Client: The target is a DUF4142 domain-containing protein: MFMSPHNLTALLSNALPFPAAHKFNRSLTGAQFAARASMLNGCAIKLHRLAIERSSRAEVRDYARQMAEAHIWTAEALLTSVQSTHLHVELYQQPDDRHHRRLEALNLVALPDFDYDYIDAQNRLYMELIVLSEQYIETGADKALAFFATNTLSYLSHHLQQFAPLAGADCQ

The starting design is a 64-residue minibinder: MKIELDEEDIQALKDLFPFHLRFQLRENGLGGKTSEEVRALAQELIPTEAFENFVSSIVDYLDR

The predicted pose of the binder on its target:
Amino acid sequence: MFMSPHNLTALLSNALPFPAAHKFNRSLTGAQFAARASMLNGCAIKLHRLAIERSSRAEVRDYARQMAEAHIWTAEALLTSVQSTHLHVELYQQPDDRHHRRLEALNLVALPDFDYDYIDAQNRLYMELIVLSEQYIETGADKALAFFATNTLSYLSHHLQQFAPLAGADCQ
Amino acid sequence: MKIELDEEDIQALKDLFPFHLRFQLRENGLGGKTSEEVRALAQELIPTEAFENFVSSIVDYLDR
Repeated sequence: MFMSPHNLTALLSNALPFPAAHKFNRSLTGAQFAARASMLNGCAIKLHRLAIERSSRAEVRDYARQMAEAHIWTAEALLTSVQSTHLHVELYQQPDDRHHRRLEALNLVALPDFDYDYIDAQNRLYMELIVLSEQYIETGADKALAFFATNTLSYLSHHLQQFAPLAGADCQ
Repeated sequence: MKIELDEEDIQALKDLFPFHLRFQLRENGLGGKTSEEVRALAQELIPTEAFENFVSSIVDYLDR
């Protein structure tokens, strides 16, 4: 019945799927990467702000506050990186219809289940950003954007590994 | 294929460095600095091995 801390940590680590390192067949332009990264990053800000408002657990609210701040910094880093490439691209943070509907659905989740669904929504969104960043690193031409994508990939992957237990814990 | 860095590449990495530094500070319990404080610290660290280690991390990953 009892799981050791070591076994529980291993189980939670194995429960987080990451895409295998994989060669992408389709290239991604710098403008395509930047536009979609900006939109997904904006979705992340809104997602974390919703958790700040809705979660009854201080631990989750503190996490969400830190992550919302991190994504605000990421938006600034993306703009700076785009400026060094001389690309002509408009960076919009508004969610597309699909992500907007996901955010609205999360807002309707009953409070006892909210934190689990919030972390699940975060993980799905971060997987989109990770896959997008890996695609650009593999296929993209602009070095400044590849530097940005590599930095972003590193910190998102780190956070996925650290925060999976929040979704499964009994807490107040 | 090995990444070669020209002067524009180094400048792009210098421009990115404050965001890396802000992340590292937070991960080590040293968050709470303003954007101005982080940028000032980044400028002080750019001539040091802290920046060189950041650059190596990025390049090593891209060269994998």

Where do they meet?

Consultant: Binder helices 1 and 3 lie against a largely helical surface that includes the target's W73, K143, F147 and N151. All structures and binding effects here are computed estimates, untested by experiment.

Client: Binder F19 rests on target W73, E76 and A77, while H20, also in helix 1, grazes N151. What do F19→K and H20→F do to affinity?

Consultant: They lower predicted affinity sharply. No reliable pose emerges, so contacts cannot explain the loss.

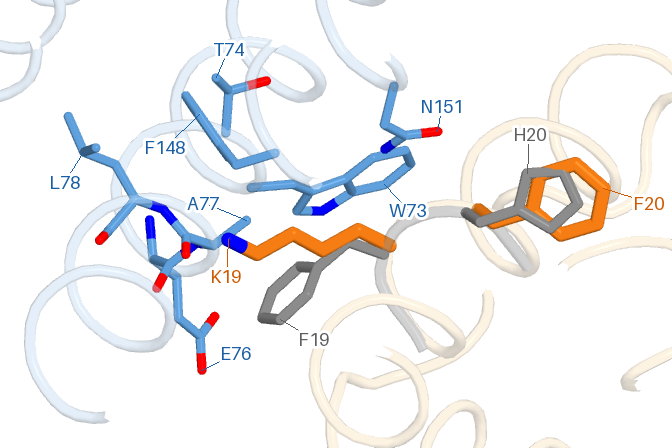
F19→K and H20→F overlaid on the earlier pose, with old side chains gray, new ones orange, and target residues, including W73 and N151, blue. Only one of the repeated predictions is pictured each time, with dashes for its possible hydrogen bonds; the discussion ignores those that don't recur across predictions.

Client: Binder D15 brushes target T80. Does D15→P, with F19→R beside target W73, impair binding?

Consultant: Yes, predicted binding is severely impaired, and placement is uncertain. Proline may disrupt helix 1, and arginine sacrifices an aromatic ring, but neither effect is isolated.

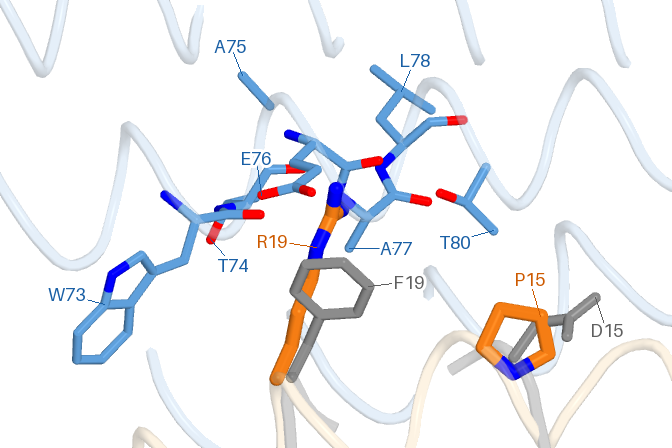
D15→P and F19→R overlaid on the earlier pose, near target W73, E76 and T80.

Client: Binder A12 touches target A144 and F147, and Y61 in helix 3 meets I137, T150 and L153. What do A12→H and Y61→S do to the interaction?

Consultant: They greatly loosen the modeled interaction. The binder shifts, and H12 adds a hydrogen bond to target S81, but S61 hardly reaches T150. Losing tyrosine's broad packing surface may contribute.

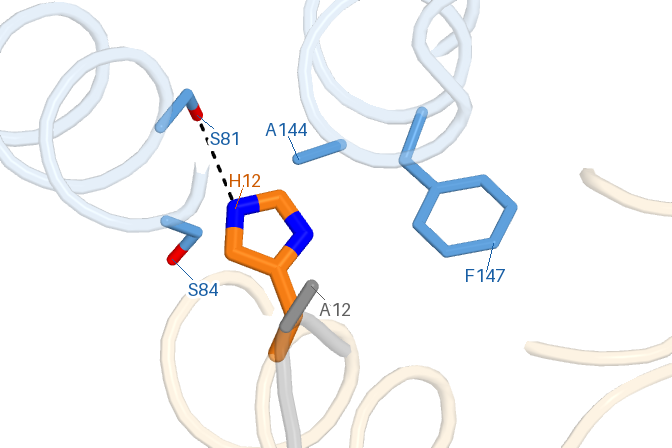
A12→H beside target S81, A144 and F147.

Client: Binder L16 lies against target F147 and F148, and F19 against W73. Which binds more tightly, a variant with L16→K and F19→W or the working design?

Consultant: The working design, by a wide predicted margin. The variant has no dependable pose. Burying lysine's charge among aromatic rings could be costly, as could tryptophan's bulk.

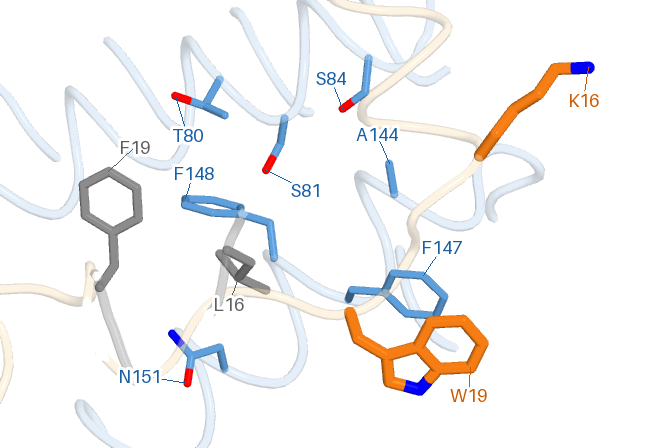
L16→K and F19→W overlaid on the earlier pose, near target T80, F147 and F148.

Client: What does A12→E alone, beside target A144 and F147, do to affinity?

Consultant: It lowers predicted affinity. E12 keeps both contacts and hydrogen-bonds to target S84, but that probably does not repay the cost of stripping water from a carboxylate.

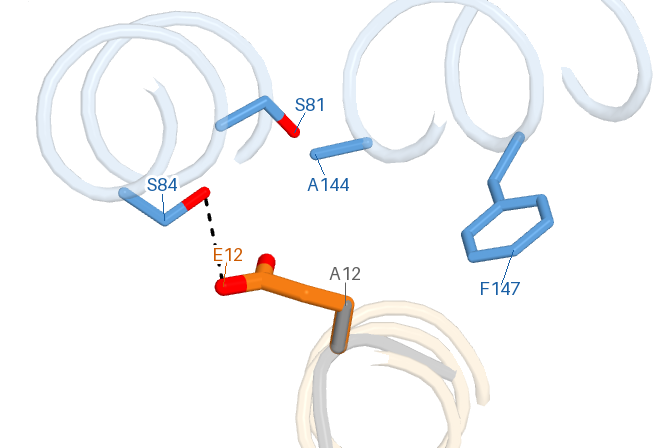
A12→E beside target S84, A144 and F147.

Client: Do A12→Y at that same spot and H20→F's polar cousin H20→Y, near target N151, impair binding?

Consultant: Yes, modeled binding suffers badly, with no trustworthy pose. Crowding where alanine sat is possible, but unconfirmed.

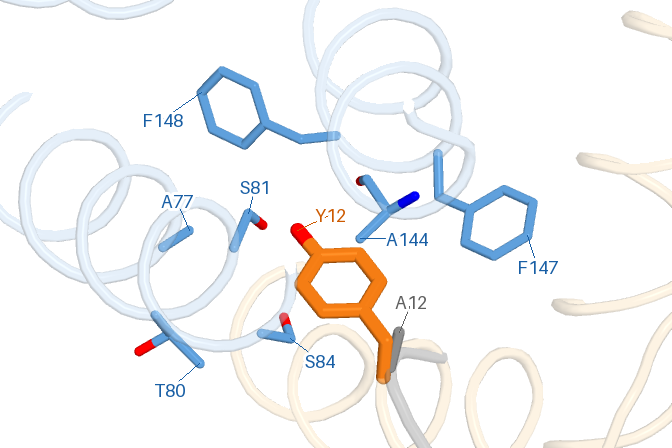
A12→Y overlaid on the earlier pose, near target S81, A144 and F147.

Client: Binder D9 forms a salt bridge with target K143 and, like binder L16, touches F147. What do D9→I and L16→F do to the interaction?

Consultant: They are predicted to loosen it greatly, leaving the pose unresolved. Isoleucine cannot form the salt bridge, though either mutation could be responsible.

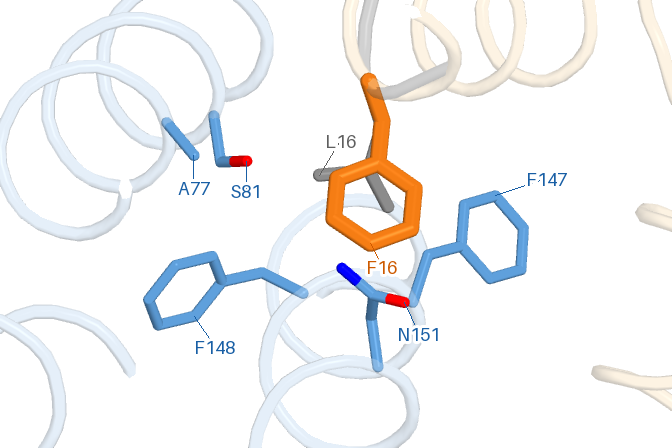
L16→F overlaid on the earlier pose, near target F147 and F148.

Client: Take L16→F alone, at target F147 and F148. Does it or the working design bind more tightly?

Consultant: The working design is predicted to bind far more tightly. F16 touches target A77, F148 and N151 but loses F147. Leucine's branched shape seems to matter beyond its hydrophobicity. This mutation could also account for the previous loss, leaving D9's importance open.

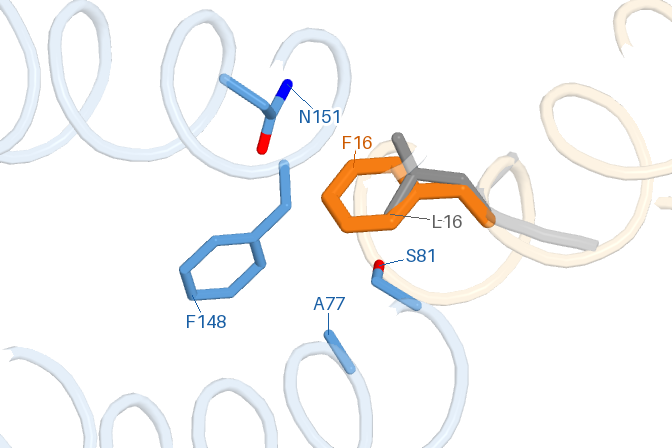
L16→F among target A77, F148 and N151.

Client: Binder L13 touches target F147, and I58 in helix 3 touches F147, T150 and N151. What do L13→M and I58→L do to affinity?

Consultant: They lower computed affinity. M13 retains target F147, whereas L58 keeps only T150 and N151. Even conservative mutations may disturb the fit around that ring.

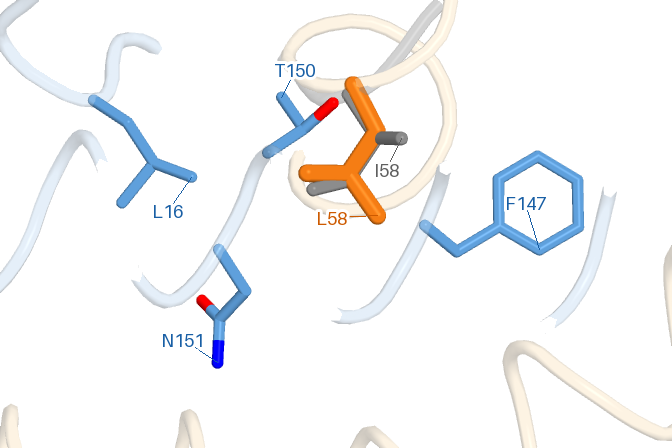
I58→L near target F147, T150 and N151.

Client: Does F19→Y, against target W73, E76 and A77, impair binding?

Consultant: No, it improves predicted binding and joins the working design. Y19 keeps the same partners, so the contacts don't explain the gain. Perhaps the ring preserves packing while the hydroxyl suits the polar edge near E76.

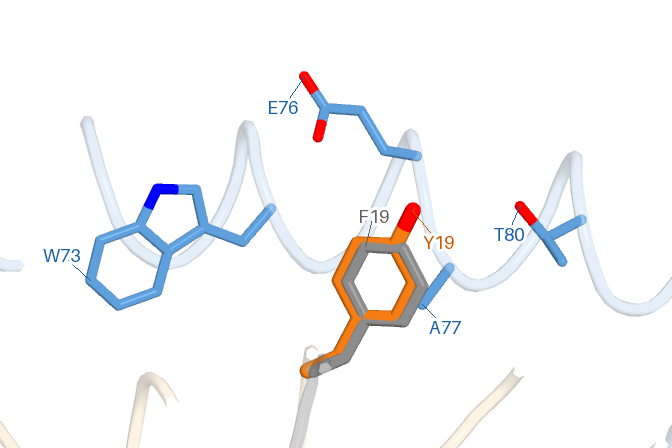
F19→Y beside target W73, E76 and A77.

Client: Binder H20 now leans on the target's L16. What does H20→F alone do to the interaction?

Consultant: It loosens the modeled interaction considerably. F20 keeps that contact, but elsewhere binder R26 trades its bond to target Q66 for a salt bridge with E69, and binder E44 and T48 lose target P5 and T9. Histidine's smaller, polar ring may seat the binder better.

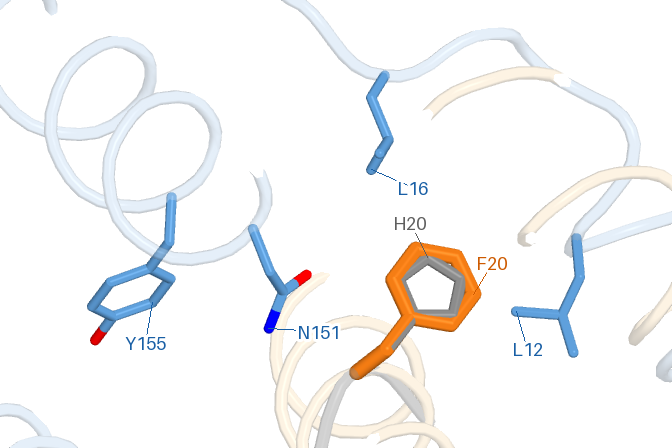
H20→F near target L12, L16 and N151.

Client: Binder R26 touches target Q66 and hydrogen-bonds to its backbone, while loop residue K33 has no stable partner. Which binds more tightly, a variant with R26→Q and K33→Y or the working design?

Consultant: The variant, by prediction, so both mutations carry forward. Q26 keeps the Q66 contacts and adds a hydrogen bond to target Y155. Y33 meets target F2 and bonds to the backbone of M3. Either could supply the gain.

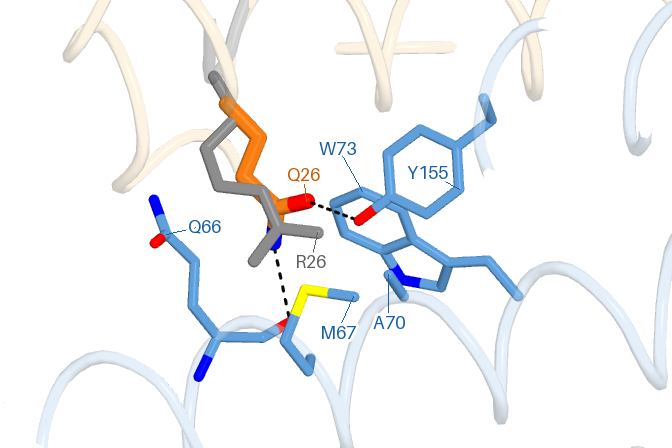
R26→Q beside target Q66, W73 and Y155.

Client: Binder D15 only skims target T80, as F54 in helix 3 does N151. What do D15→N and F54→W do to affinity?

Consultant: They raise predicted affinity, and both enter the working design. W54 hydrogen-bonds to target N151, presumably through the indole NH that phenylalanine lacks, while N15 stays peripheral. That bond is a plausible cause, though it is not isolated.

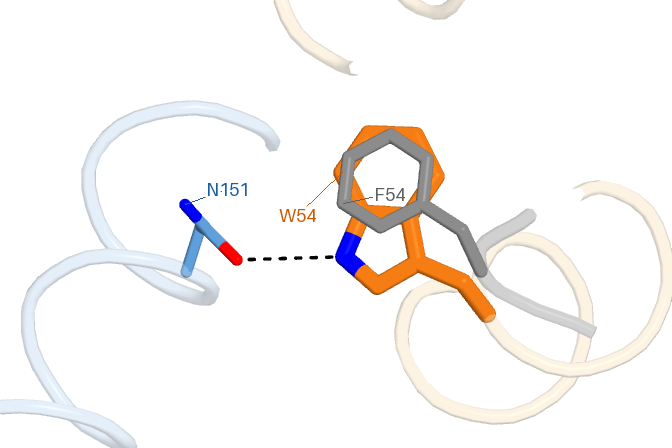
F54→W beside target N151.

Client: Binder E27 hydrogen-bonds to target H158 and H159, and loop residue L30 touches M3. Do E27→N and L30→A impair binding?

Consultant: No, predicted binding is about the same, and the working design stays unchanged. N27 touches H158 and still bonds to H159, while A30 loses contact. A neutral polar group appears sufficient here, and the M3 contact dispensable.

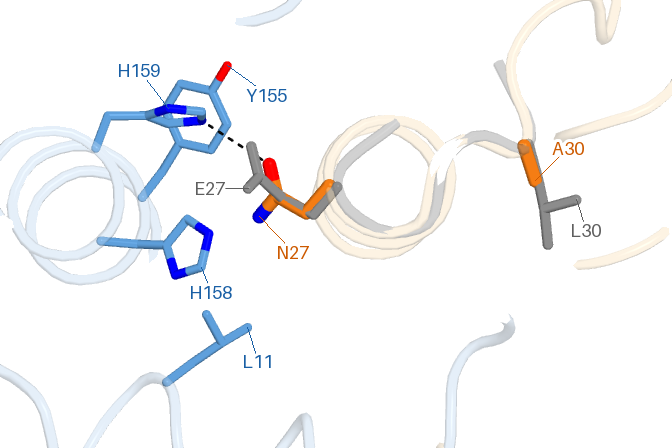
E27→N and L30→A with target L11, H158 and H159.

Client: Binder A12 sits against target F147, and binder Q24 against target L12. What do A12→W and Q24→F do to the interaction?

Consultant: They loosen it greatly in the prediction. Both rings reach more target residues, but binder D9 loses F147 and Y19 loses W73. The added bulk may displace existing packing.

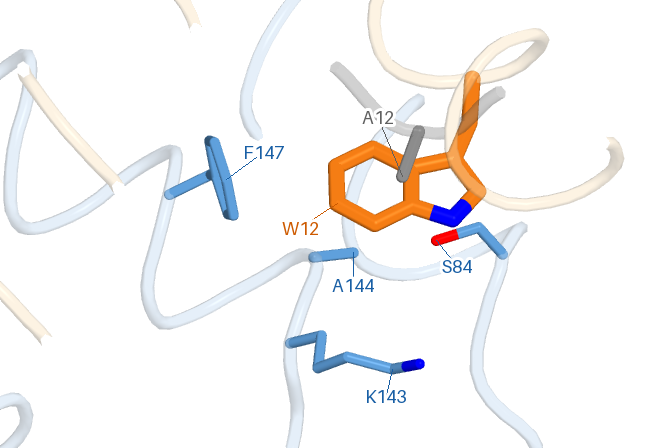
A12→W among target S84, K143, A144 and F147.

Client: Binder L13 contacts target F147, while E37 in helix 2 has no lasting target contact. Which binds more tightly, a variant with L13→V and E37→D or the working design?

Consultant: Predictions strongly favor the working design, and the variant cannot be placed reliably. Valine may be too short for F147, and both replacements are poorer helix formers.

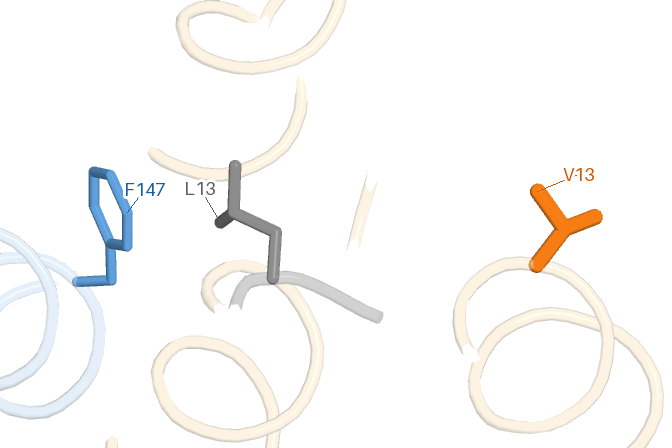
L13→V overlaid on the earlier pose, near target F147.

Client: What does the binder mutation L16→S, at target F147 and F148, do to affinity?

Consultant: It lowers expected affinity steeply. S16 loses both rings and merely grazes target S81, and binder W54 loses its bond to N151. Since phenylalanine also fares badly, this spot seems to need a medium-sized aliphatic side chain.

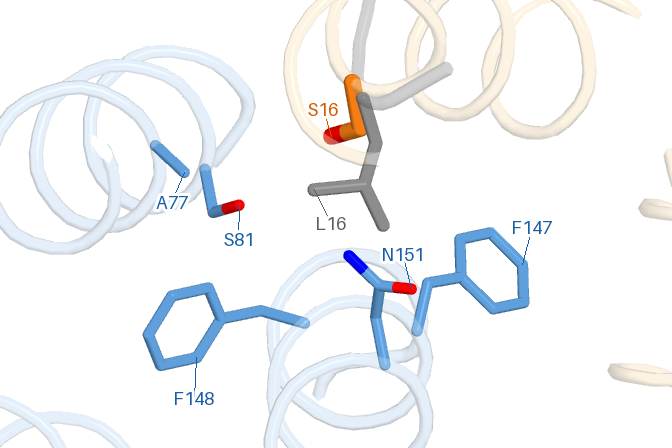
L16→S near target S81, F147 and F148.

Client: Binder R22 lies on target W73, and Y61 on F18, I137, T150 and L153. Do R22→V and Y61→I impair binding?

Consultant: Yes, predicted binding is heavily impaired. Neither new residue holds a contact, the pose moves, and binder Y19 loses W73 and E76. The shorter side chains probably lack the reach, though their effects cannot be separated.

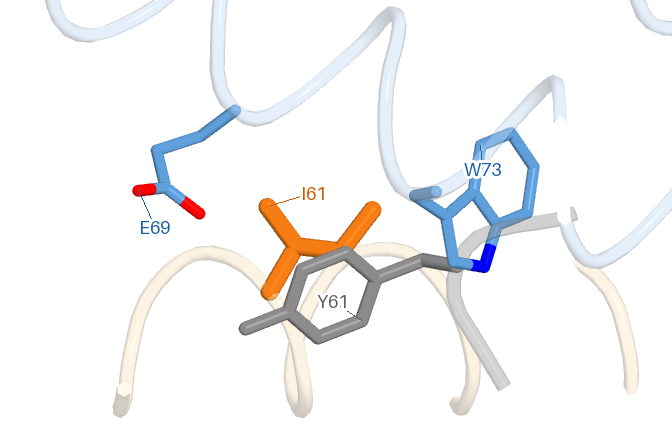
Y61→I with target E69 and W73, the old binder overlaid on the new pose.

Client: Which design comes out best overall?

Consultant: The one carrying D15→N, F19→Y, R26→Q, K33→Y and F54→W, with a confidently modeled interface and far better predicted binding than the start: MKIELDEEDIQALKNLFPYHLRFQLQENGLGGYTSEEVRALAQELIPTEAFENWVSSIVDYLDR

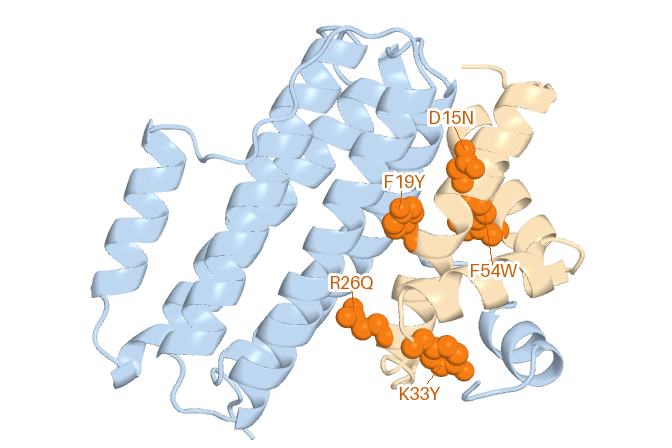
The final complex, with the target pale blue, the binder pale orange and mutated side chains as orange spheres.

Client: What does this target want from a binder?

Consultant: The predictions favor closely fitted nonpolar packing around target F147, supplied by binder L5, A12, L13, L16, I58 and L62, with D9 pairing with target K143 alongside. The clearest preferences are alanine at 12 and leucine at 16. They also favor tyrosine at 19 against target W73 and histidine at 20. Binder R22 and Y61 look worth keeping, though that evidence comes from paired mutations.

Around this core, the favored design offers hydrogen bonds: binder Q26 to the backbone of target Q66, W54 to N151, and a polar residue at 27 to H159. Binder N15 and Y33 accompany gains, but neither holds a firm contact in the final interface.

The predictions argue against charge, and probably bulk, at 12, an aromatic or small polar residue at 16, phenylalanine at 20, and smaller side chains at 61. Extra contacts are no guarantee of better modeled binding, especially when they disturb the packing on target F147 or W73.